# Shaping a Minibinder Against MYG1

The target is MYG1 protein from Gammaproteobacteria, possibly a single domain: MLVTHSGRFHADEIFAIAMIQMIKTVEITRTRDQEIIDQADIVLDVGAEYNPDTLRFDHHQNSFTKARPDGTPFATAGLVWEHFGSEILAKKGLKGDYEIEFAKQWVDQKIISDIDAVDNGLFTEDPRPSVSMVIGMMNASSTEDDEAQTAAFEQAIELTSGILNNVIKAAIKEAQNIVALEAYAKTVNNGILILDKHLPFKDFLYRHPEIKRVVYPRNDEQFGVYCNGKENHLPERFRGLRSDELNQITGLSDTVFCHKSGFMSVCNSHESALLMAKSE

The starting design is a 68-residue minibinder: MTIEELAEKQIKVLLAYTILPSDRDYIKRVVRRAAKKGKKALKKALKELRKKGLANRRSLKYLLKQIK

Co-folded model of the target and the binder:
């Protein structure tokens, strides 16, 4: 049995519930009755206790001081993500502790930290709507209508499950892309990285100044050469030339062009793109 | 405290959320270089880290507030 407070619901416990439902089926009771709280298997956002060993995740008690390194206080969503996030990510297909921790931190920094901050009253400066505001708007007009409030609560969980699933998918994709690109980075030879699949390498390159140029597949069976920084741009003699002229200067037969700044070039074969990348 | 001493404390905050070795090295390199140049360069470096996703907006605000 999972217990959370009665009355108005907030994004904090709704996100926590959505997280737990990714691991196990739970029966949910909304109450403030201490006897029921004491009997519950999991208690969220009520009961004045934080103890992950007994699955109690409240943050309202005066003794609660847990905060992130940047001072952002924890709330129930963050406590539950910290406790269950690795298990959730593993169930979603991430292998390896490294990818799981990367994605876990990514999800916290992208959304959970903000949910916790809002729940702790830290936001009045951003005029833009938040996920927390939208969830808060889903409450029925009063708790007097238990049927309407229960329906609203269930709808909020459904919406939040959808949001959280998409954030987790994005985190998994980011973790997998980073791991793949780091593995390719280990194969750099004489400053040239060769990719044999489509990966988002351009925003990756700041991590690796030793990668001078990247050979990569493009659409339509063309191959590109991308240069990491102005100091690694292609030779001036190639810049701004196309097909016939570029072929003549390079001795190649299937160049398409070299950009006028020299930051990139395109060829119709991998072999030509590689020879272009090796040019001085 | 000096700008460079403050920068070392700021690096600890940034690294608390950064496990990728290449990002950790990048953070150290960029922040230390900027701290040697002064307050304006340090602020600019922290904003660049935010653009790269190595800090969220809350962490950026926290860190910028420390630079007087």
């Amino acid at each position: 049995m999972l217990v959370t407070h009665s009355g108005r619901f907030h994004a904090d416990e709704i996100f926590a519930i959505a997280m737990i439902q990714m691991i196990k089926t739970v029966e949910i009771t909304r109450t403030r009755d201490q006897e029921i709280i004491d009997q519950a298997d999991i208690v969220l956002d009520v009961g004045a206790e934080y103890n992950p060993d007994t699955l109690r995740f409240d943050h309202h008690q005066n003794s609660f001081t847990k905060a992130r390194p940047d001072g952002t206080p924890f709330a129930t969503a963050g406590l539950v993500w910290e406790h269950f996030g690795s298990e959730i990510l593993a169930k979603k297909g991430l292998k390896g502790d490294y990818e799981i921790e990367f994605a876990k931190q990514w999800v916290d920094q992208k959304i959970i930290s903000d949910i916790d901050a809002v729940d702790n009253g830290l936001f009045t400066e951003d005029p833009r709507p938040s996920v927390s505001m939208v969830i808060g708007m889903m409450n029925a007009s009063s708790t007097e209508d238990d049927e309407a409030q229960t329906a609203a609560f269930e709808q909020a969980i459904e919406l939040t499950s959808g949001i959280l699933n998409n954030v987790i998918k994005a985190a998994i994709k980011e973790a997998q892309n980073i791991v793949a690109l780091e593995a390719y980075a280990k194969t750099v030879n004489n400053g040239i990285l060769i990719l044999d699949k489509h990966l988002p390498f351009k925003d990756f390159l700041y991590r690796h100044p030793e990668i001078k140029r990247v050979v990569y597949p493009r659409n339509d069976e063309q191959f590109g050469v991308y240069c990491n920084g102005k100091e690694n741009h292609l030779p001036e003699r190639f810049r701004g030339l196309r097909s016939d002229e570029l072929n003549q200067i390079t001795g190649l037969s299937d160049t398409v062009f070299c950009h006028k700044s020299g930051f990139m070039s395109v060829c119709n074969s991998h072999e030509s793109a590689l020879l272009m990348a090796k040019s001085e | 405290m000096t700008i460079e001493e403050l920068a070392e404390k700021q690096i600890k905050v940034l690294l608390a959320y950064t496990i990728l070795p290449s990002d950790r090295d990048y953070i150290k390199r960029v922040v230390r270089r900027a701290a040697k140049k002064g307050k304006k360069a340090l602020k600019k470096a922290l904003k660049e880290l935010r653009k790269k996703g190595l800090a969220n907006r809350r962490s950026l605000k926290y860190l910028l507030k420390q630079i007087k």

The target site includes a loop carrying Pro69 and Asp70, a helical stretch from Tyr98 to Ala117, and a patch around Glu182, Tyr206 and Arg207. Below, residues numbered 68 or higher are the target's, and lower ones are the binder's.

Every structure and binding outcome here is predicted, and none is measured. Each trial mutates the best design so far, called the reference, and is compared with it.

## Around Tyr206 and the Asp70 loop

Trial 1 combines Lys52Ser and Arg57Thr. Lys52 rests against Tyr206, while Arg57 forms salt bridges with Asp114 and Asp126. Predicted affinity decreases sharply, and no reliable bound structure emerges. Lost packing or lost charge pairing could be responsible.

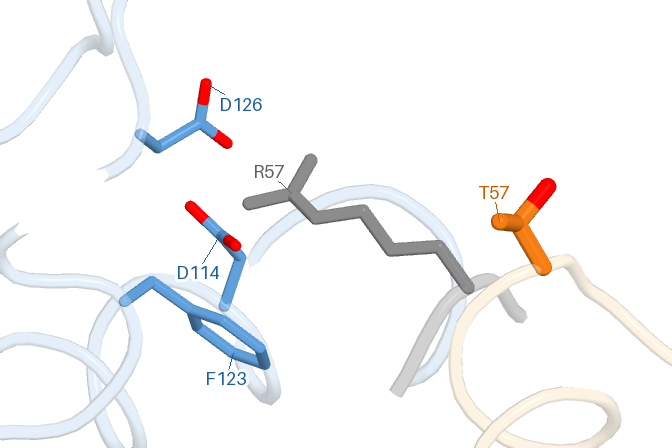
Arg57Thr beside target Asp114, Phe123 and Asp126, with the old side chain gray, the new one orange and target residues blue. These views use one predicted model apiece and draw its polar contacts as dashes; the description keeps to bonds found in a majority of the models.

Trial 2 makes Ala16Val and Tyr62Trp, at positions touching Pro69 and Asp70, respectively. Predicted affinity decreases. Val16 still meets Pro69, but Trp62 finds no lasting partner, and Leu54 leaves Tyr206. The added bulk may fit poorly against the target loop.

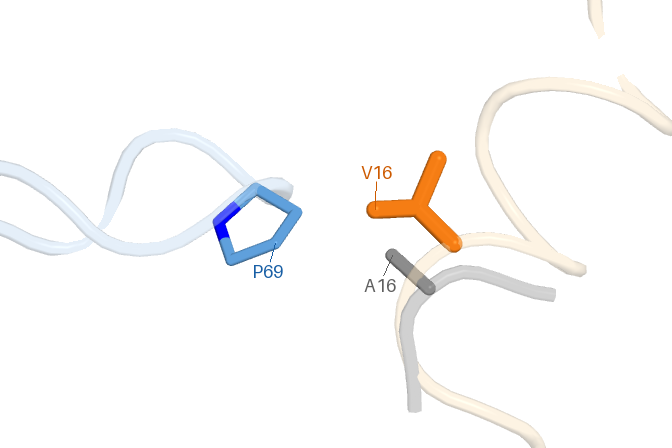
Ala16Val beside target Pro69.

Lys52Ser and Tyr62Glu, in trial 3, replace side chains lying against Tyr206 and Asp70. The decrease in predicted affinity is large, and the binder's placement becomes uncertain. Serine may be too short to reach Tyr206, and glutamate may repel Asp70.

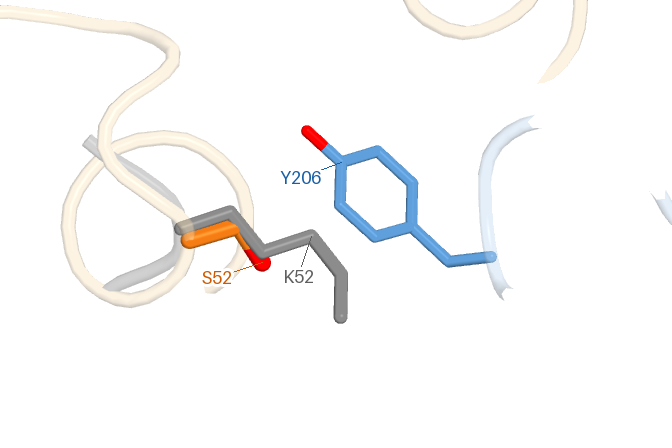
Lys52Ser near target Tyr206, with the variant overlaid on the reference pose.

## From Glu182 across to Tyr98 and Asp114

Trial 4 pairs Ser22Asp with Tyr26Met. Ser22 hydrogen-bonds to Glu182 and touches Arg207, while Tyr26 leans on Tyr206. Predicted affinity decreases steeply, leaving no dependable model of the complex. An acid beside Glu182 and the loss of an aromatic ring are both plausible costs.

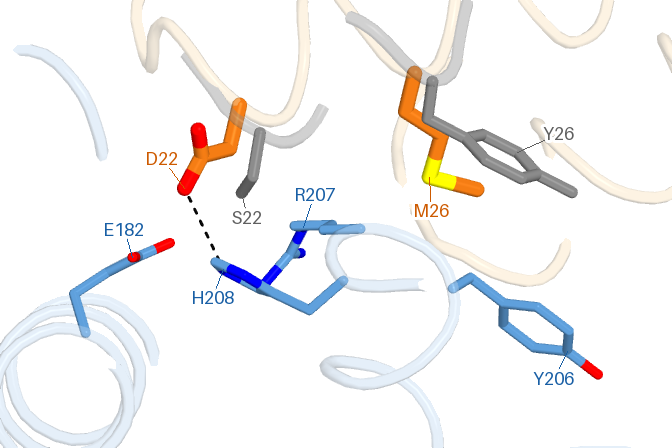
Ser22Asp and Tyr26Met with target Glu182, Tyr206, Arg207 and His208.

Trial 5 tests Thr18Ile and Tyr26Phe. Thr18 only grazes Gln105, and Tyr26 contacts Tyr206. Predicted affinity is essentially unchanged, so neither mutation is kept. Ile18 has no persistent contact and Pro21 loses Tyr98, but Phe26 stays against Tyr206, suggesting that the hydroxyl of Tyr26 is dispensable.

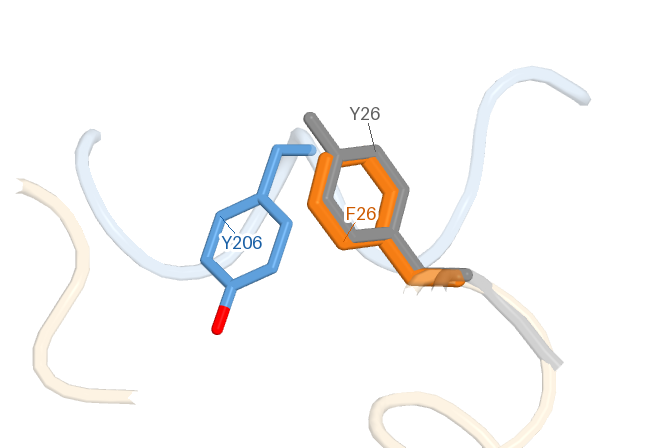
Tyr26Phe beside target Tyr206.

In trial 6, Ile19Thr alters a loop residue nestled against Tyr98, Glu101 and Phe102, and Leu54Ile alters a neighbor of Tyr206. Predicted affinity holds about level, and the reference stands. Both positions retain their packing, and Thr19 hydrogen-bonds to Gln105 and, through its backbone, Tyr98. Tyr17 and Asn56 gain hydrogen bonds to the target backbone, but Tyr17 loses Arg68 and Arg57 loses Asp114, so gains and losses may cancel.

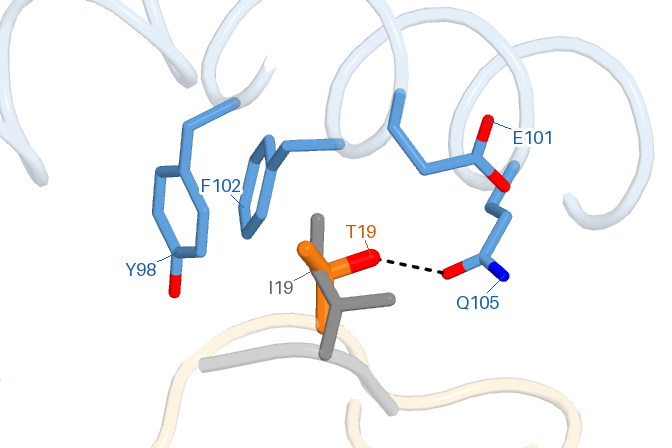
Ile19Thr among target Tyr98, Glu101, Phe102 and Gln105.

Trial 7 applies Lys52Thr and Arg57Leu to the lysine on Tyr206 and the arginine paired with Asp114 and Asp126. Predicted affinity decreases greatly, and the binder cannot be placed reliably. As in trial 1, a shorter residue 52 cannot be separated from an uncharged residue 57.

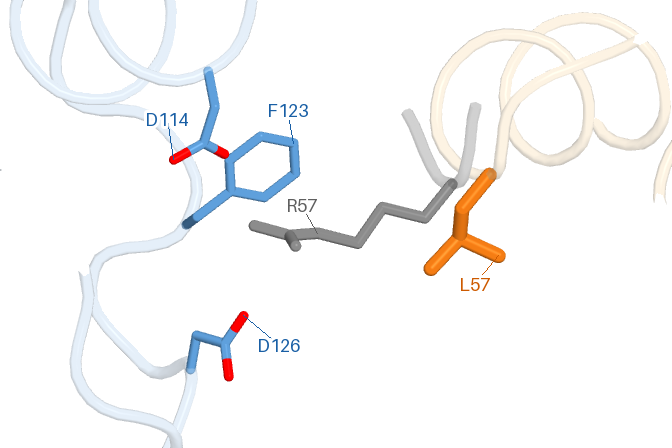
Arg57Leu near target Asp114, Phe123 and Asp126.

Trial 8 introduces Val13Met and Ser22Glu. Val13 sits against Pro69 and Asp70, and Ser22 bonds to Glu182. A large decrease in predicted affinity follows, with no clear binding arrangement. Methionine may crowd the loop, or glutamate may clash with Glu182.

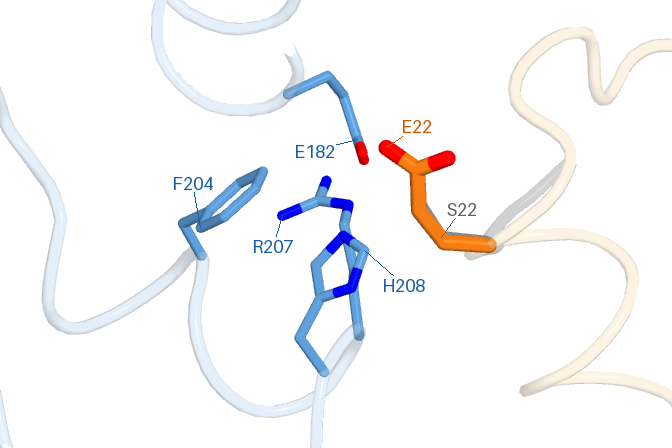
Ser22Glu overlaid on the reference pose, with target Glu182, Phe204, Arg207 and His208.

Trial 9 brings together Ile19Val, facing Tyr98, Glu101 and Phe102, and Arg57Ser, at the salt bridges to Asp114 and Asp126. Predicted affinity increases, and both mutations enter the reference. Val19 keeps the same partners, while Ser57 makes no stable contact. Tyr17 and Arg58 gain hydrogen bonds to the backbones of Asp70 and Leu122, giving up Arg68 and Thr72, respectively. Neither mutation can take sole credit, but Arg57 appears expendable, which casts suspicion on position 52 in trials 1 and 7.

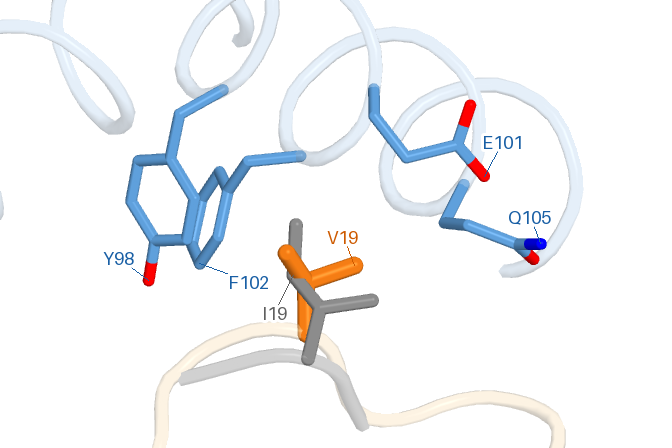
Ile19Val among target Tyr98, Glu101, Phe102 and Gln105.

## The Tyr206–Arg207 patch and the rest of the face

Trial 10 makes Tyr26Phe and Lys52Ser, both at residues touching Tyr206. Predicted affinity decreases sharply, without a trustworthy pose. Since Phe26 is tolerated in trial 5, shortening residue 52 is the likelier cause.

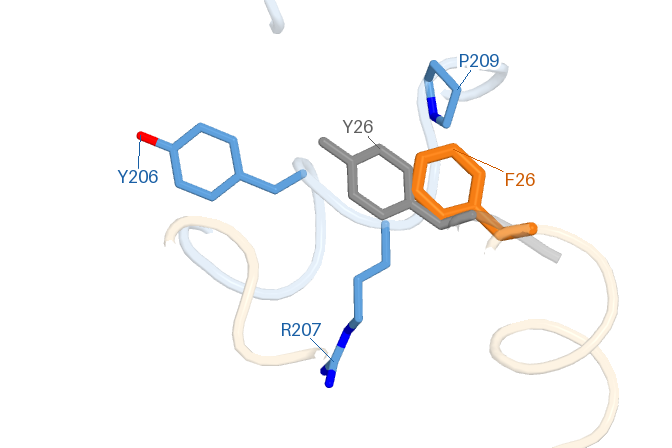
Tyr26Phe with target Tyr206, Arg207 and Pro209.

In trial 11, Ala16Met changes a contact with Pro69, and Ser22Arg replaces the hydroxyl bonded to Glu182. Predicted affinity decreases heavily, and the complex is poorly defined. Variants with either charge at position 22 have now fared badly, hinting that size matters there, although each carries a second mutation.

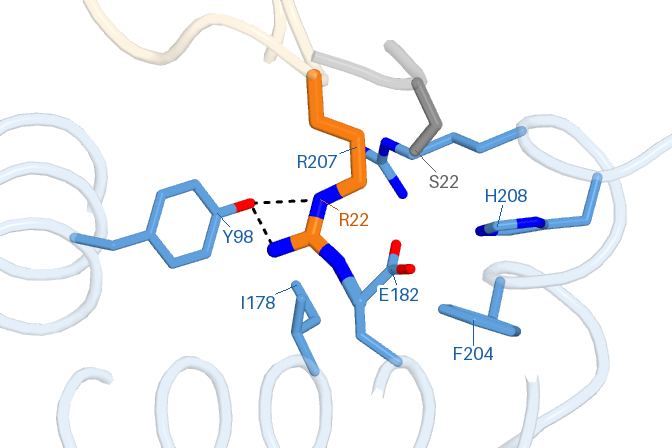
Ser22Arg amid target Tyr98, Ile178, Glu182, Phe204, Arg207 and His208.

Trial 12 combines Leu20Tyr and Arg58Met. Leu20 lies against Ile178, Glu182 and Arg207. Arg58 pairs with Asp114, touches Ala117 and bonds to the Leu122 backbone. The result is a decrease in predicted affinity. Tyr20 keeps Ile178 but otherwise shifts to Tyr98 and Phe102, and Met58 touches only Phe123. The new hydrophobic contacts apparently cannot replace the lost packing and polar bonds.

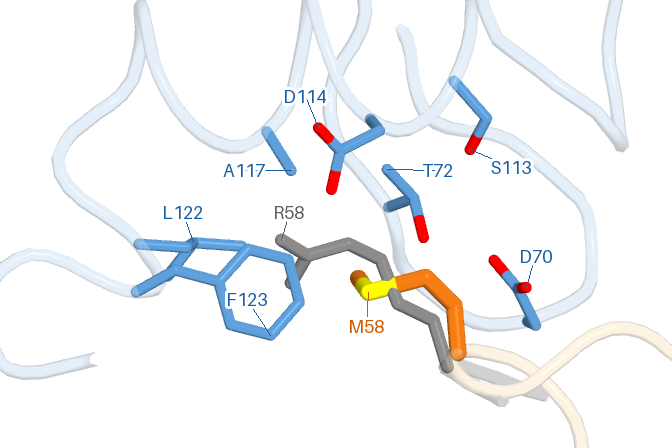
Arg58Met with target residues including Asp114, Ala117, Leu122 and Phe123.

Trial 13 tests Asp23Phe and Arg29Gln. Asp23 hydrogen-bonds to Tyr206 and forms a salt bridge with Arg207, whereas Arg29 merely brushes Tyr206 and Pro209. Predicted affinity decreases steeply, and no convincing complex forms in the model. Phenylalanine cannot reproduce the carboxylate's bonds, making it the stronger suspect.

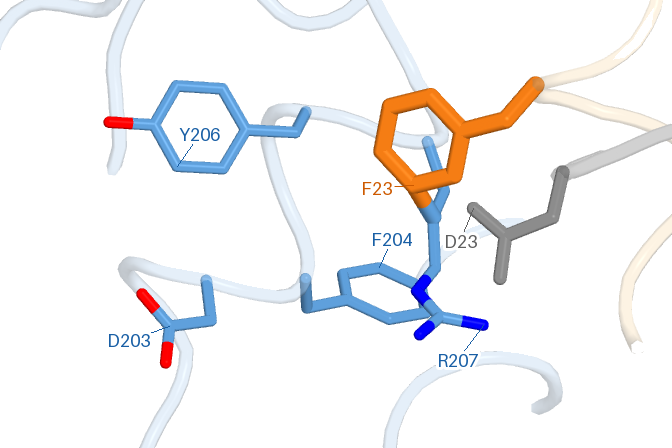
Asp23Phe beside target Asp203, Phe204, Tyr206 and Arg207.

## The Asp70 loop and the aromatic patches

Trial 14 makes Lys52His and Ser59Thr. Lys52 rests on Tyr206, and Ser59 hydrogen-bonds to Asp70 through its backbone and side chain. Predicted affinity increases, and both mutations are carried forward. Thr59 preserves the Asp70 contacts, while His52 keeps Tyr206 and adds a hydrogen bond to Asp203. A ring that both packs and bonds may explain the gain, though threonine could also contribute.

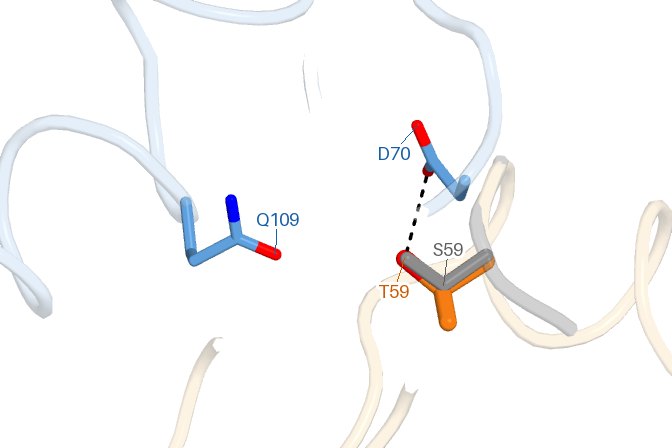
Ser59Thr beside target Asp70 and Gln109.

Trial 15 pairs Val19Tyr with Tyr62Lys. Val19 contacts Tyr98, Glu101 and Phe102, and Tyr62 lies on Asp70. Predicted affinity decreases greatly. Tyr19 loses Phe102 while its backbone bonds to Gln105, and Lys62 bonds to the Asp70 backbone. Asn56 and Arg58 lose their hydrogen bonds to the backbones of Gln109 and Leu122, suggesting that the binder shifts, perhaps to accommodate the larger residue 19.

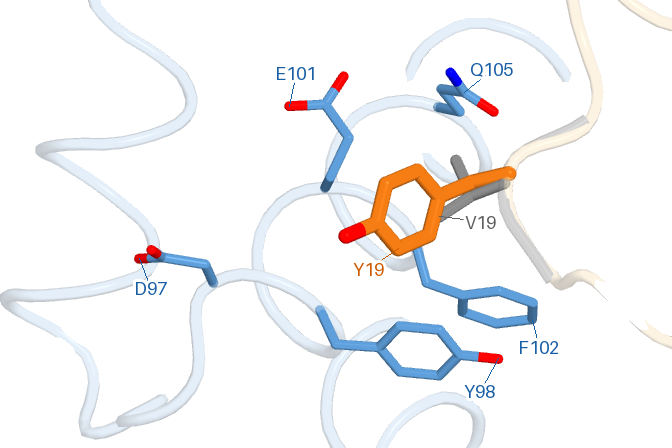
Val19Tyr among target Asp97, Tyr98, Glu101, Phe102 and Gln105.

Trial 16 introduces Val13Pro, at the contact with Pro69 and Asp70, and Leu20Gln, at the contact with Ile178, Glu182 and Arg207. Predicted affinity shows a large decrease, and the binder's position is unresolved. Proline may disrupt the binder's first helix, and polar glutamine may pack less well than leucine.

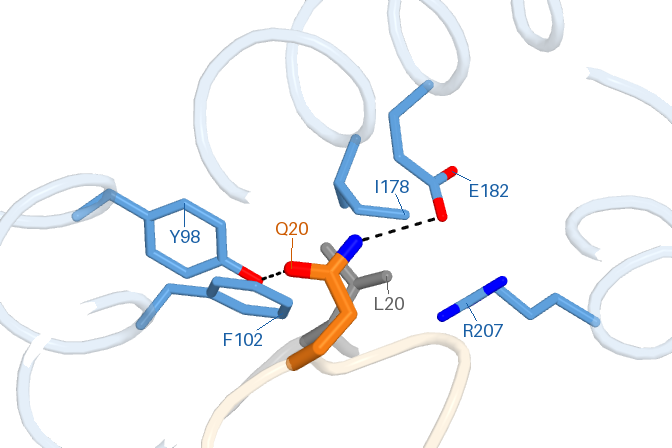
Leu20Gln with target Tyr98, Phe102, Ile178, Glu182 and Arg207.

## The whole interface

The best design overall, from trial 14, carries Ile19Val, Lys52His, Arg57Ser and Ser59Thr: MTIEELAEKQIKVLLAYTVLPSDRDYIKRVVRRAAKKGKKALKKALKELRKHGLANSRTLKYLLKQIK

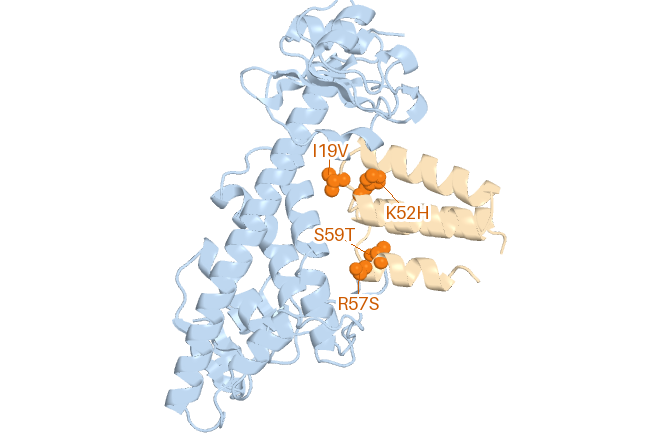
The final complex, with the target pale blue, the binder pale orange and side chains that differ from the start as orange spheres.

Because the mutations come in pairs, preferences at single positions remain inferences. Around target Glu182, Tyr206 and Arg207, the predictions favor leucine at binder position 20, a small hydrogen-bonding serine at 22, aspartate at 23 and an aromatic ring at 26. At 52 they favor a side chain that reaches Tyr206, with histidine also bonding to Asp203.

Against target Tyr98 and Phe102, they favor a compact branched residue at 19. The target's Pro69–Asp70 loop is best served by Val13, Ala16, Tyr17, Tyr62 and a small hydroxyl residue at 59. Arg58 supplies the charge partner for Asp114, while position 57 can do without one.

The predictions argue against serine or threonine at 52, charged residues at 22, extra bulk at 13, 16 or 19, proline in the first helix, and replacing Leu20, Asp23, Arg58 or Tyr62 with the residues tried here.